# A minibinder against a uL6 domain protein

The target was the large ribosomal subunit protein uL6 alpha-beta domain-containing protein from Mesangiospermae.

Target sequence: MEAKFFRFLKLVGVGFKARSESQGRELFLKLGFSHEVQFTAPPAVRVFCFKPNIICCTGIDKDRVHQFAGAVRSCKPPEVYKGKGILYIDEVIKTKPGKKQKK

Starting binder sequence: SMEEKFYAVYNIIKRLFNVEEVEKEKDYIRFYRKSKDLEIELEREKYALYIGVARGKRRVELEFDDEDMVKNARLFLEVMKDGFGLND

A model of the two together, with the target as the first chain:
């Protein structure tokens, strides 16, 4: 089996939520608009939400995975001074302390 | 309880990844599979589970703190198993 590419997105903002449906083919976003924003993943891409604020885009084609993730992020890019919006997870995870060793 | 959730996820990791424990403490287990250069970390926090999955230079880590954390962790681990090319 080939390894797949994945790209993670994080929703930052009060009340922002994501869910996937149709076995990873549909993505629905609550971003403070009067309606949900919907994306349909192309055939080579599937989308999963492990938490209401985390989106995982995955597939065997790196470019299509990145293109889909970029389209989703562009829907609500992070604000210049508050950072609210949709971010690549690399833009946020770096602040987590990493592994905590408990004795 | 968080202890029950911790061990439920521990069992999922053992079943999905064919890994061995290379470090084990009360609230923390590190798993490794040499043949795949696969490392998995599981840590219990006060109200959350932390899971890290790494193979070679790639690492993905998430924290799960919701009431469905075991179900969500299972989905994450299944997606990571597939994404790191570990389905045989």
């Amino acid at each position: 089996m080939e390894a797949k590419f994945f790209r993670f997105l994080k929703l930052v903002g009060v009340g922002f939520k994501a869910r996937s449906e149709s076995q990873g083919r549909e993505l629905f976003l609550k971003l403070g608009f009067s309606h949900e924003v919907q994306f349909t993943a192309p055939p080579a891409v599937r989308v999963f939400c492990f938490k209401p604020n985390i989106i995982c885009c995955t597939g065997i084609d790196k470019d299509r995975v990145h293109q889909f993730a970029g389209a989703v992020r562009s829907c609500k890019p992070p604000e210049v001074y508050k950072g609210k919006g949709i971010l690549y997870i690399d833009e946020v995870i770096k602040t987590k302390p990493g592994k905590k060793q408990k004795k | 309880s968080m202890e029950e959730k911790f061990y439920a996820v521990y069992n999922i990791i053992k079943r999905l990844f064919n890994v061995e424990e290379v470090e084990k403490e009360k609230d923390y287990i590190r798993f490794y599979r040499k043949s795949k250069d696969l490392e998995i970390e599981l840590e219990r926090e006060k109200y959350a589970l932390y899971i890290g999955v790494a193979r070679g230079k790639r690492r993905v880590e998430l924290e799960f703190d919701d009431e469905d954390m075991v179900k969500n962790a299972r989905l994450f681990l299944e997606v990571m198993k597939d994404g790191f090319g570990l389905n045989d």

No experimental measurements stood behind these structures or binding outcomes; all were computed predictions.

## Strand 5 and the end of helix 2

For the mutant S1G+E20K+R59E, predicted binding was about level with the starting design, which remained the reference, the best design so far and the one receiving each new replacement. Binder positions 1, in a loop, and 20, on strand 1, had no lasting contact before or after. On strand 5, E59 only grazed target K94, where R59 had held nothing, so there seemed little to lose.

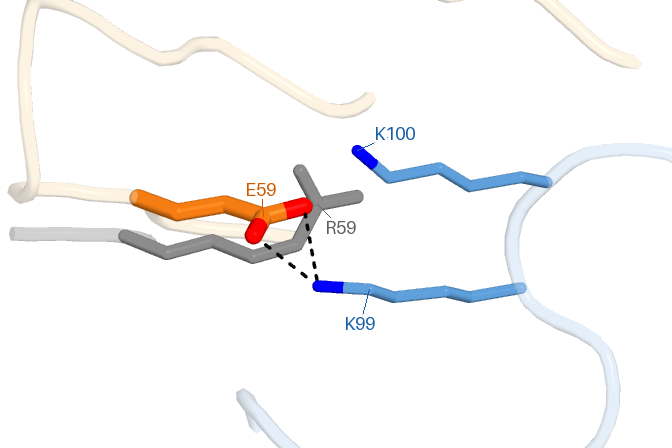
R59E near target K99 and K100, with the old side chain gray, the new one orange and target residues blue. Throughout, dashed lines are the polar contacts of just the one model drawn; some don't hold up in repeat predictions, and the text doesn't count them.

D82E+G83A was compared with the reference and predicted to bind worse. In binder helix 2, D82 had packed and formed a salt bridge with target K4, while G83 hydrogen-bonded to that lysine backbone to backbone. The mutant could not be placed reliably. An added methyl at 83 may have crowded this close approach, although the replacements were not tested separately.

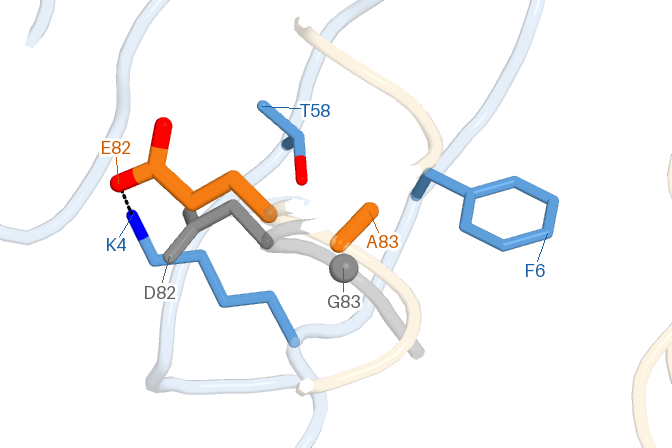
D82E+G83A beside target K4, F6 and T58.

With K57N+R58Y, the binder was predicted to hold the target more tightly, and this became the reference. R58, on strand 5, had rested on target F6 and bonded to the backbone of target K4. Y58 lay against target F6, F8 and D90 and hydrogen-bonded to the aspartate, a natural role for an aromatic ring with a polar tip. In the adjoining loop, N57 gained packing and a backbone hydrogen bond with target I93.

The pose shifted too. Binder R59 paired backbones with target E91, binder V60 traded target F6 for D90, and binder L62 traded target F50 for F8, while binder D82 stopped packing on target K4. Neither replacement could take sole credit.

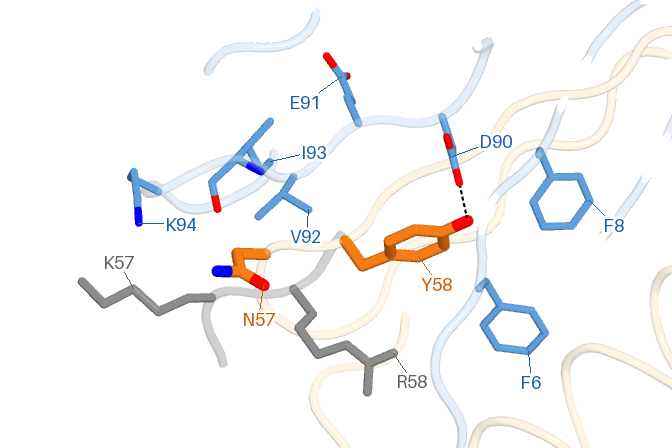
K57N+R58Y among target F6, F8 and D90 through K94.

The predicted change in binding for N57S+F84L was a decrease. S57 only brushed target V92 and I93, without the backbone bond, and L84 in helix 2 hardly reached target F6, on which the phenylalanine had rested. Binder Y58 also lost its hydrogen bond to target D90. Either replacement could have loosened this patch, and neither was kept.

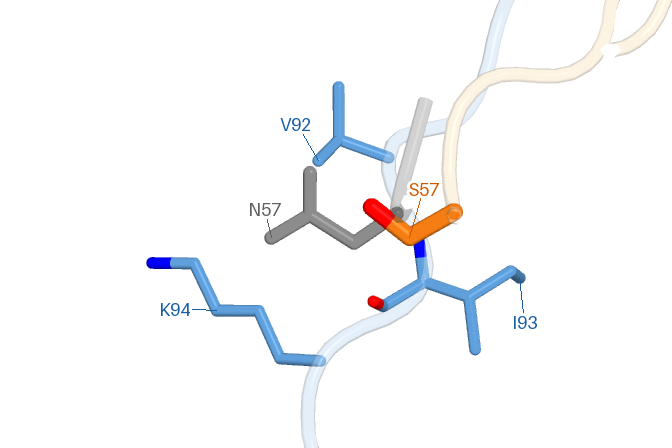
N57S beside target V92, I93 and K94.

E43K+R55E+E63R was judged far worse than the reference in predicted binding. E43, on strand 3, had formed a salt bridge with target K103, and E63, on strand 5, a backbone hydrogen bond to target K51; R55, on strand 4, had no regular partner. No dependable pose emerged. Turning two acids into bases near target lysines plausibly caused repulsion.

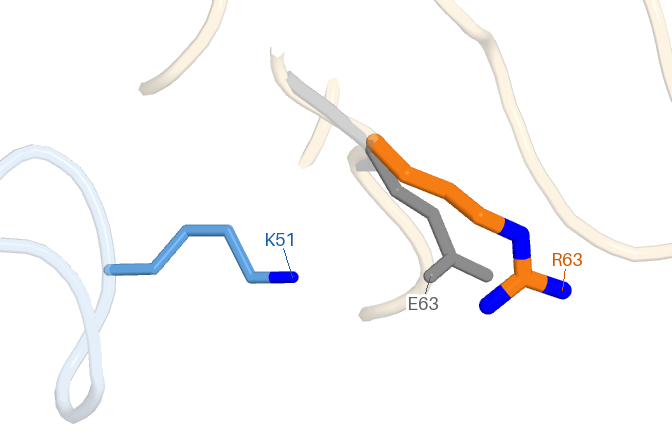
E63R near target K51, with the mutant laid onto the earlier design's pose.

## The aromatic face around target F6, F8 and F50

Carrying N57F+E63D+L75M, the binder was expected to bind far more loosely. The replacements touched three separate contacts: N57 with target I93, E63 with target K51, and L75 of helix 2 with target F50. Because the mutant's placement was uncertain, the contacts could not say which mattered.

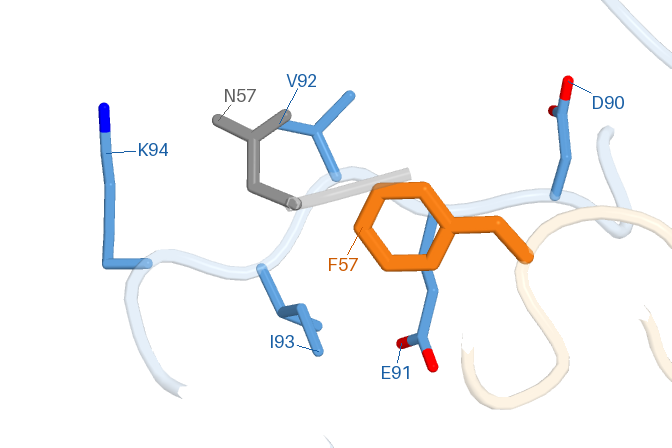
N57F near target D90 through K94, with the mutant laid onto the earlier design's pose.

For N57M+Y58L+F76V, computed binding fell steeply. Besides changing the loop at target I93, this removed two rings from the target's aromatic face: Y58 from target F6 and F8, and F76 of helix 2 from target F8 and F50. No convincing complex formed. The smaller aliphatic side chains probably covered that face poorly, and leucine had no donor for target D90.

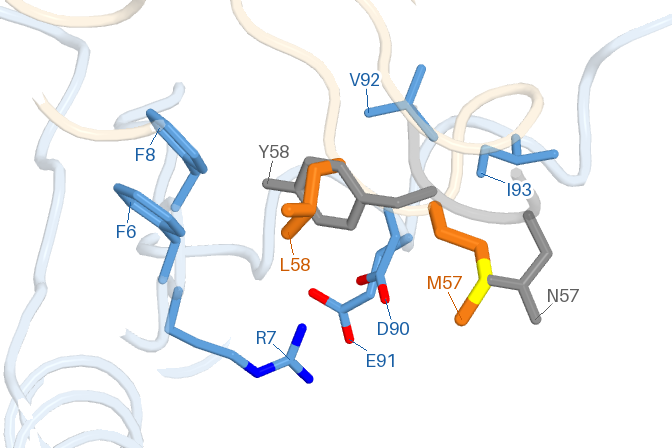
N57M+Y58L with target F6 through F8 and D90 through I93.

Set against the reference, E23L+Y28L+F84I was predicted to be worse. L23, on strand 1, gave up a salt bridge to target K102, while position 28, on strand 2, stayed out of contact. I84 still packed on target F6, but binder N57 lost its packing on target I93, and target D90 lost both its bond to binder Y58 and its packing with binder V60. The cost may have been spread over these sites.

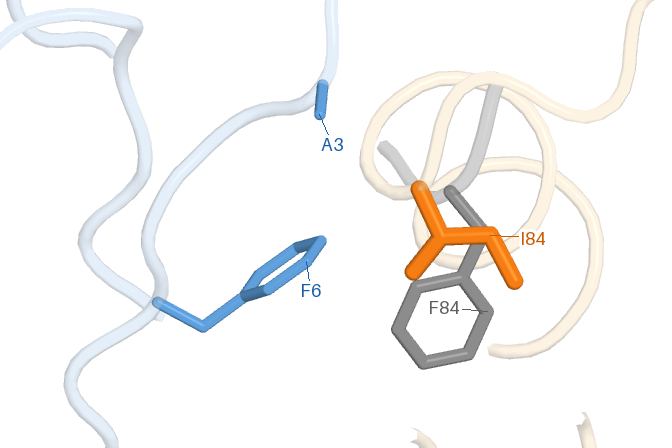
F84I beside target A3 and F6.

With E61D+V79M in place, the modelled grip was much weaker. The shorter D61, on strand 5, lost the salt bridge to target K103 and merely skimmed target I89. In helix 2, V79 had sat on target F48 and F50; methionine left F48 and spread over target F6, F8, F50 and C56. Reaching more residues did not rescue the mutant, perhaps because methionine crowded an occupied surface, perhaps because the lost salt bridge mattered more.

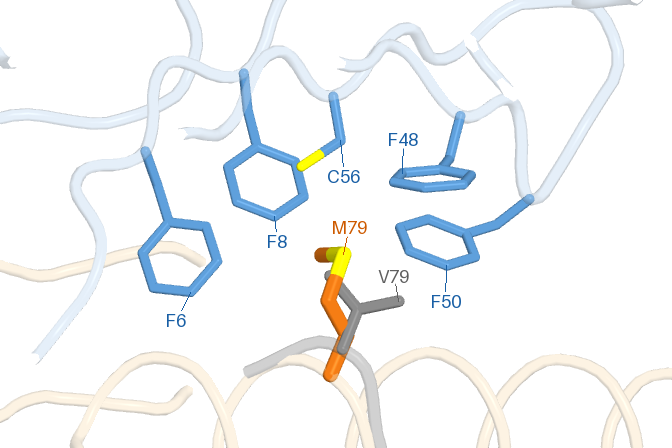
V79M among target F6, F8, F48, F50 and C56.

## Target K51, the lysine-rich tail and the D90 patch

D65V brought a decrease in predicted binding. This binder loop aspartate had formed a salt bridge with target K51, and valine found no partner. Elsewhere, binder L62 came off target F8 and binder E43 gained packing on target K102. With only one replacement, the missing charge pair was the simplest explanation.

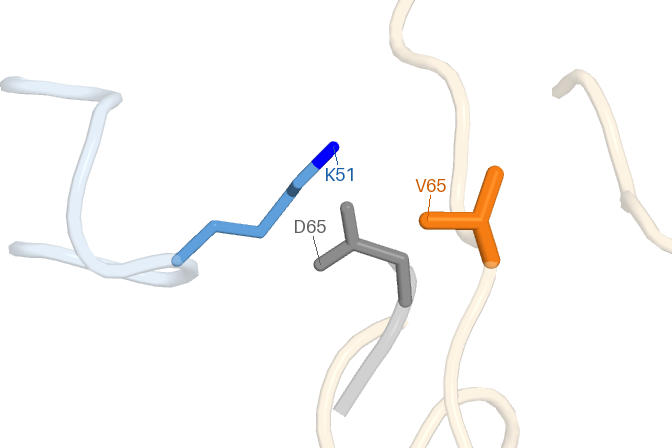
D65V near target K51.

Y28W+Y50W+N72I was also weighed against the reference, and its predicted binding was poorer. Position 28 stayed clear of the target, and position 50, on strand 4, exchanged a glancing contact with target K103 for one with K99. In helix 2, N72 had hydrogen-bonded to the backbone of target F50. Isoleucine packed on target F50 and K51 but could not supply that bond, and binder F64 lost its packing on target K51. Those losses seemed the likeliest cause.

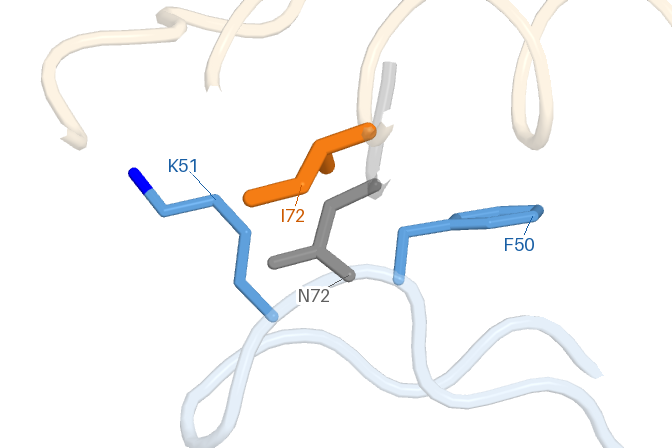
N72I beside target F50 and K51.

Given E25W+Y58H, the binder was predicted to bind much more loosely. E25, on strand 1, had paired with target K102, and Y58 had spanned target F6, F8 and D90. The mutant had no trustworthy pose. Histidine may have been too small and polar for the phenylalanines, though removing the acid could also have contributed.

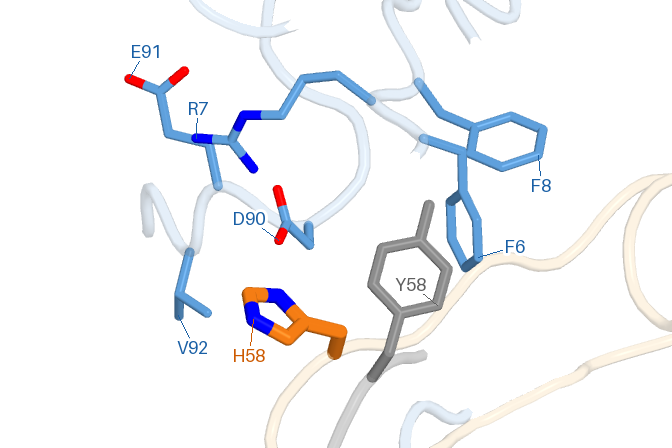
Y58H with target F6 through F8 and D90 through V92.

For D65E, predicted binding was essentially unchanged, and the reference kept D65. Glutamate preserved the salt bridge to target K51. Binder L62 came off target F8 just as it had with valine, which suggested that the valine mutant had suffered from losing the charge, and that either length of acid would serve.

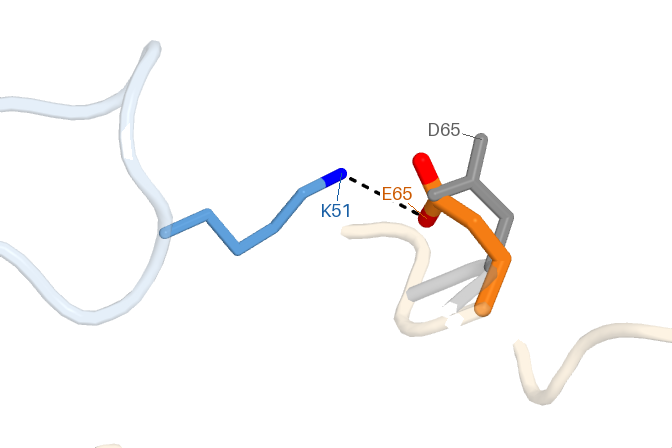
D65E near target K51.

E43H+E61I was judged below the reference in computed binding. Both glutamates had formed salt bridges with target K103; H43 made no lasting contact and I61 only grazed target I89. Packing of binder F64 on target K51 and of binder N72 on target F50 also disappeared. The result fitted a preference for acids opposite the target's basic tail.

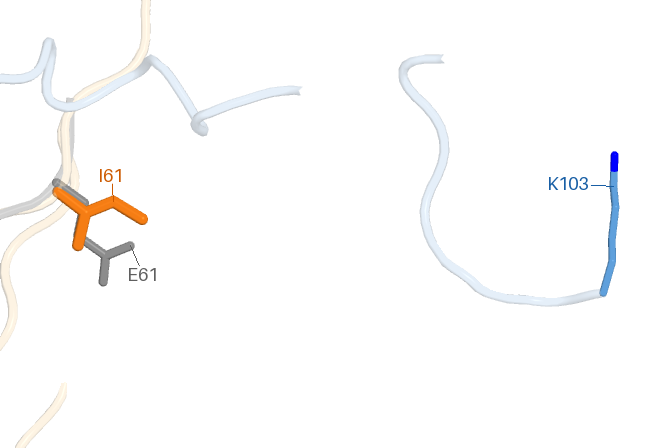
E61I near target K103.

With Y58W, the binder was predicted to bind more tightly, and the mutant became the reference. Tryptophan kept the packing on target F6, F8 and D90 and the hydrogen bond to the aspartate, while binder V60 gained packing on target I89. Here the gain belonged to one replacement. The broader indole presumably covered the phenylalanines better while still offering a donor, a combination that leucine and histidine lacked.

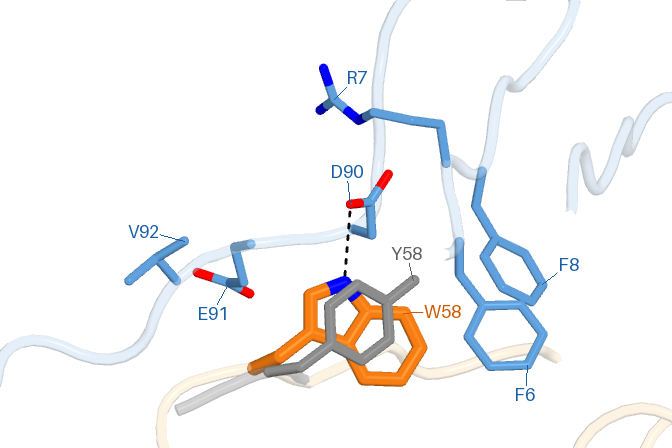
Y58W with target F6 through F8 and D90 through V92.

## Along strand 5 and its neighbours

Predicted binding for E63L+F76W dropped sharply. E63 had made a backbone hydrogen bond to target K51, and F76 had lain against target F8 and F50. The mutant's position on the target was unresolved. Tryptophan may have been too bulky at 76, or the acid at 63 may have been missed near the lysine; the paired replacements left this open.

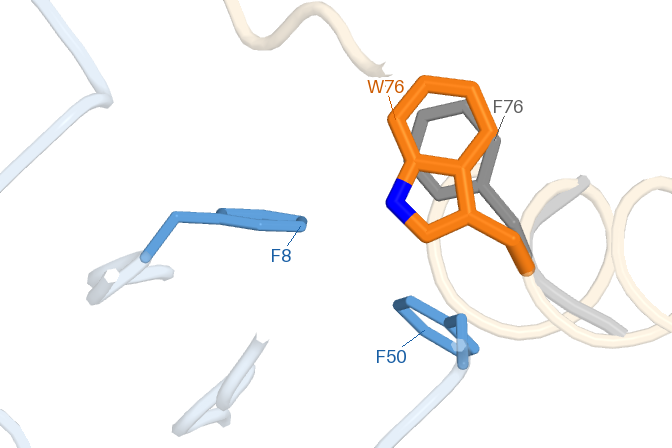
F76W beside target F8 and F50, with the mutant laid onto the earlier design's pose.

K5P+N57K+D82E was compared with the reference, predicted to bind better, and carried forward in its place. Position 5, in helix 1, had no stable contact either way. K57 kept the backbone bond to target I93 and added packing on it, which N57 no longer made in the W58 design, and E82 kept the salt bridge to target K4. Lysine's long aliphatic stem may have helped, but its effect was not isolated. In hindsight, this pointed toward R58Y as the source of the early gain and G83A as the source of the early loss.

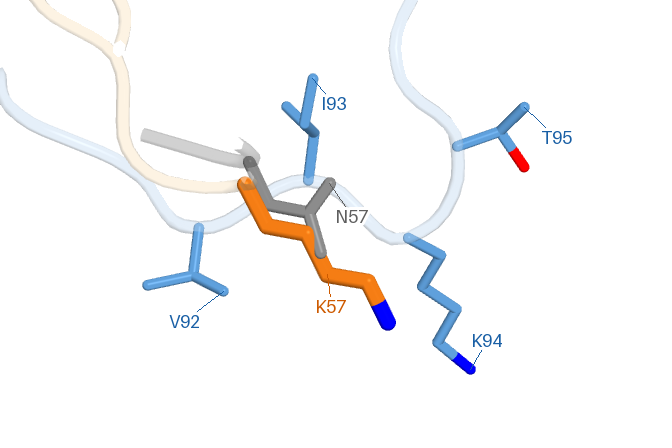
N57K beside target V92 through T95.

When R59E was made in this reference, the binder was expected to bind far more loosely. The backbone bond to target E91 survived, and E59 even gained packing on target I93 and a salt bridge with target K96, but its carboxylate now lay close to that of target E91. Repulsion probably outweighed the gains. The same replacement had appeared harmless in the first mutant, before the shift in pose paired position 59 with that acid.

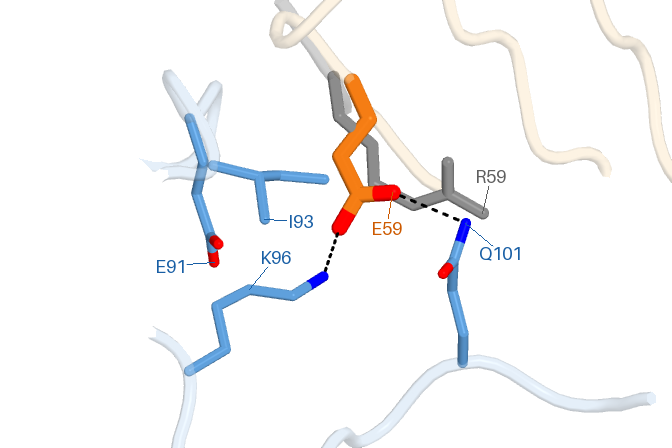
R59E among target E91, I93, K96 and Q101.

For R30V+F64R, the predicted change was a large decrease, and the reference stood. R30, on strand 2, had only brushed target G98, whereas F64, on strand 5, had packed on target K51. No reliable pose was found. Putting a positive charge beside that lysine was the more obvious suspect, though either replacement might have disturbed the binder's own sheet.

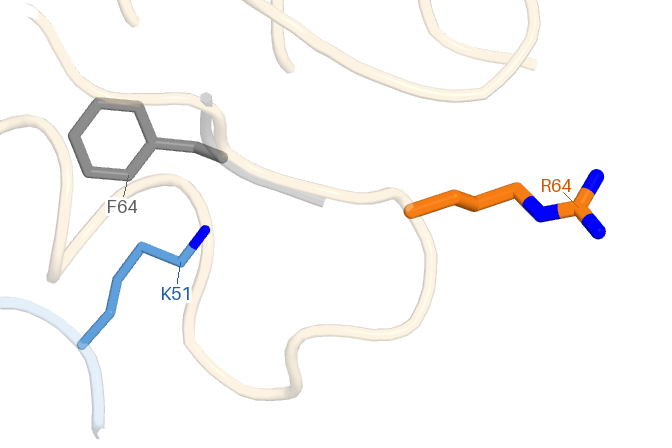
F64R near target K51, with the mutant laid onto the earlier design's pose.

## The whole interface

The best design carried K5P+R58W+D82E relative to the start, position 57 having returned to lysine. It was predicted to bind far better than the starting design, and its interface was modelled with confidence.

Final binder sequence: SMEEPFYAVYNIIKRLFNVEEVEKEKDYIRFYRKSKDLEIELEREKYALYIGVARGKWRVELEFDDEDMVKNARLFLEVMKEGFGLND

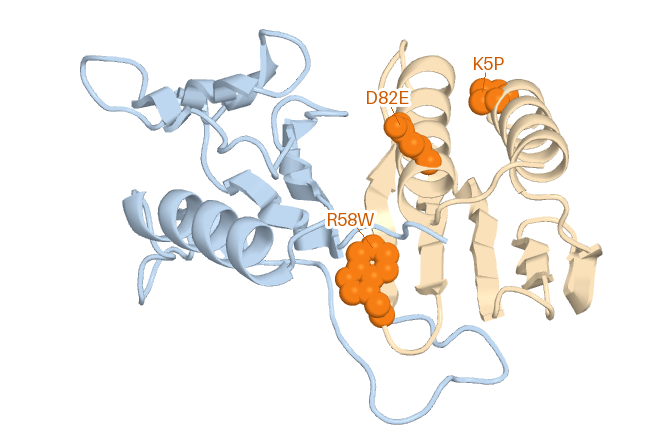
The final complex, with the target pale blue, the binder pale orange and side chains that differ from the start as orange spheres.

The predictions favored a binder that covered the target's aromatic face of F6, F8, F48 and F50 with well-fitted hydrophobic side chains. The clearest preference was at binder position 58, for a large aromatic able to hydrogen-bond to target D90, with tryptophan ahead of tyrosine. Binder V60 and L62 on strand 5, with L75, F76, V79, M80 and F84 on helix 2, completed the cover. Backbone hydrogen bonds secured its edges, from binder 57 and 59 to target I93 and E91, from binder 63 to target K51, and from binder G83 to target K4.

Around that core, the predictions favored acids facing the target's lysines: aspartate or glutamate at binder 65 for target K51 and at binder 82 for target K4, and binder D37, E43 and E61 for target K96 and K100 in the final pose. Single replacements argued against removing the acid at 65 or placing one at 59, opposite target E91. Combined replacements argued, less decisively, against enlarging binder G83, resizing the hydrophobic residues of helix 2, or bringing positive charge toward target K51 and the basic tail.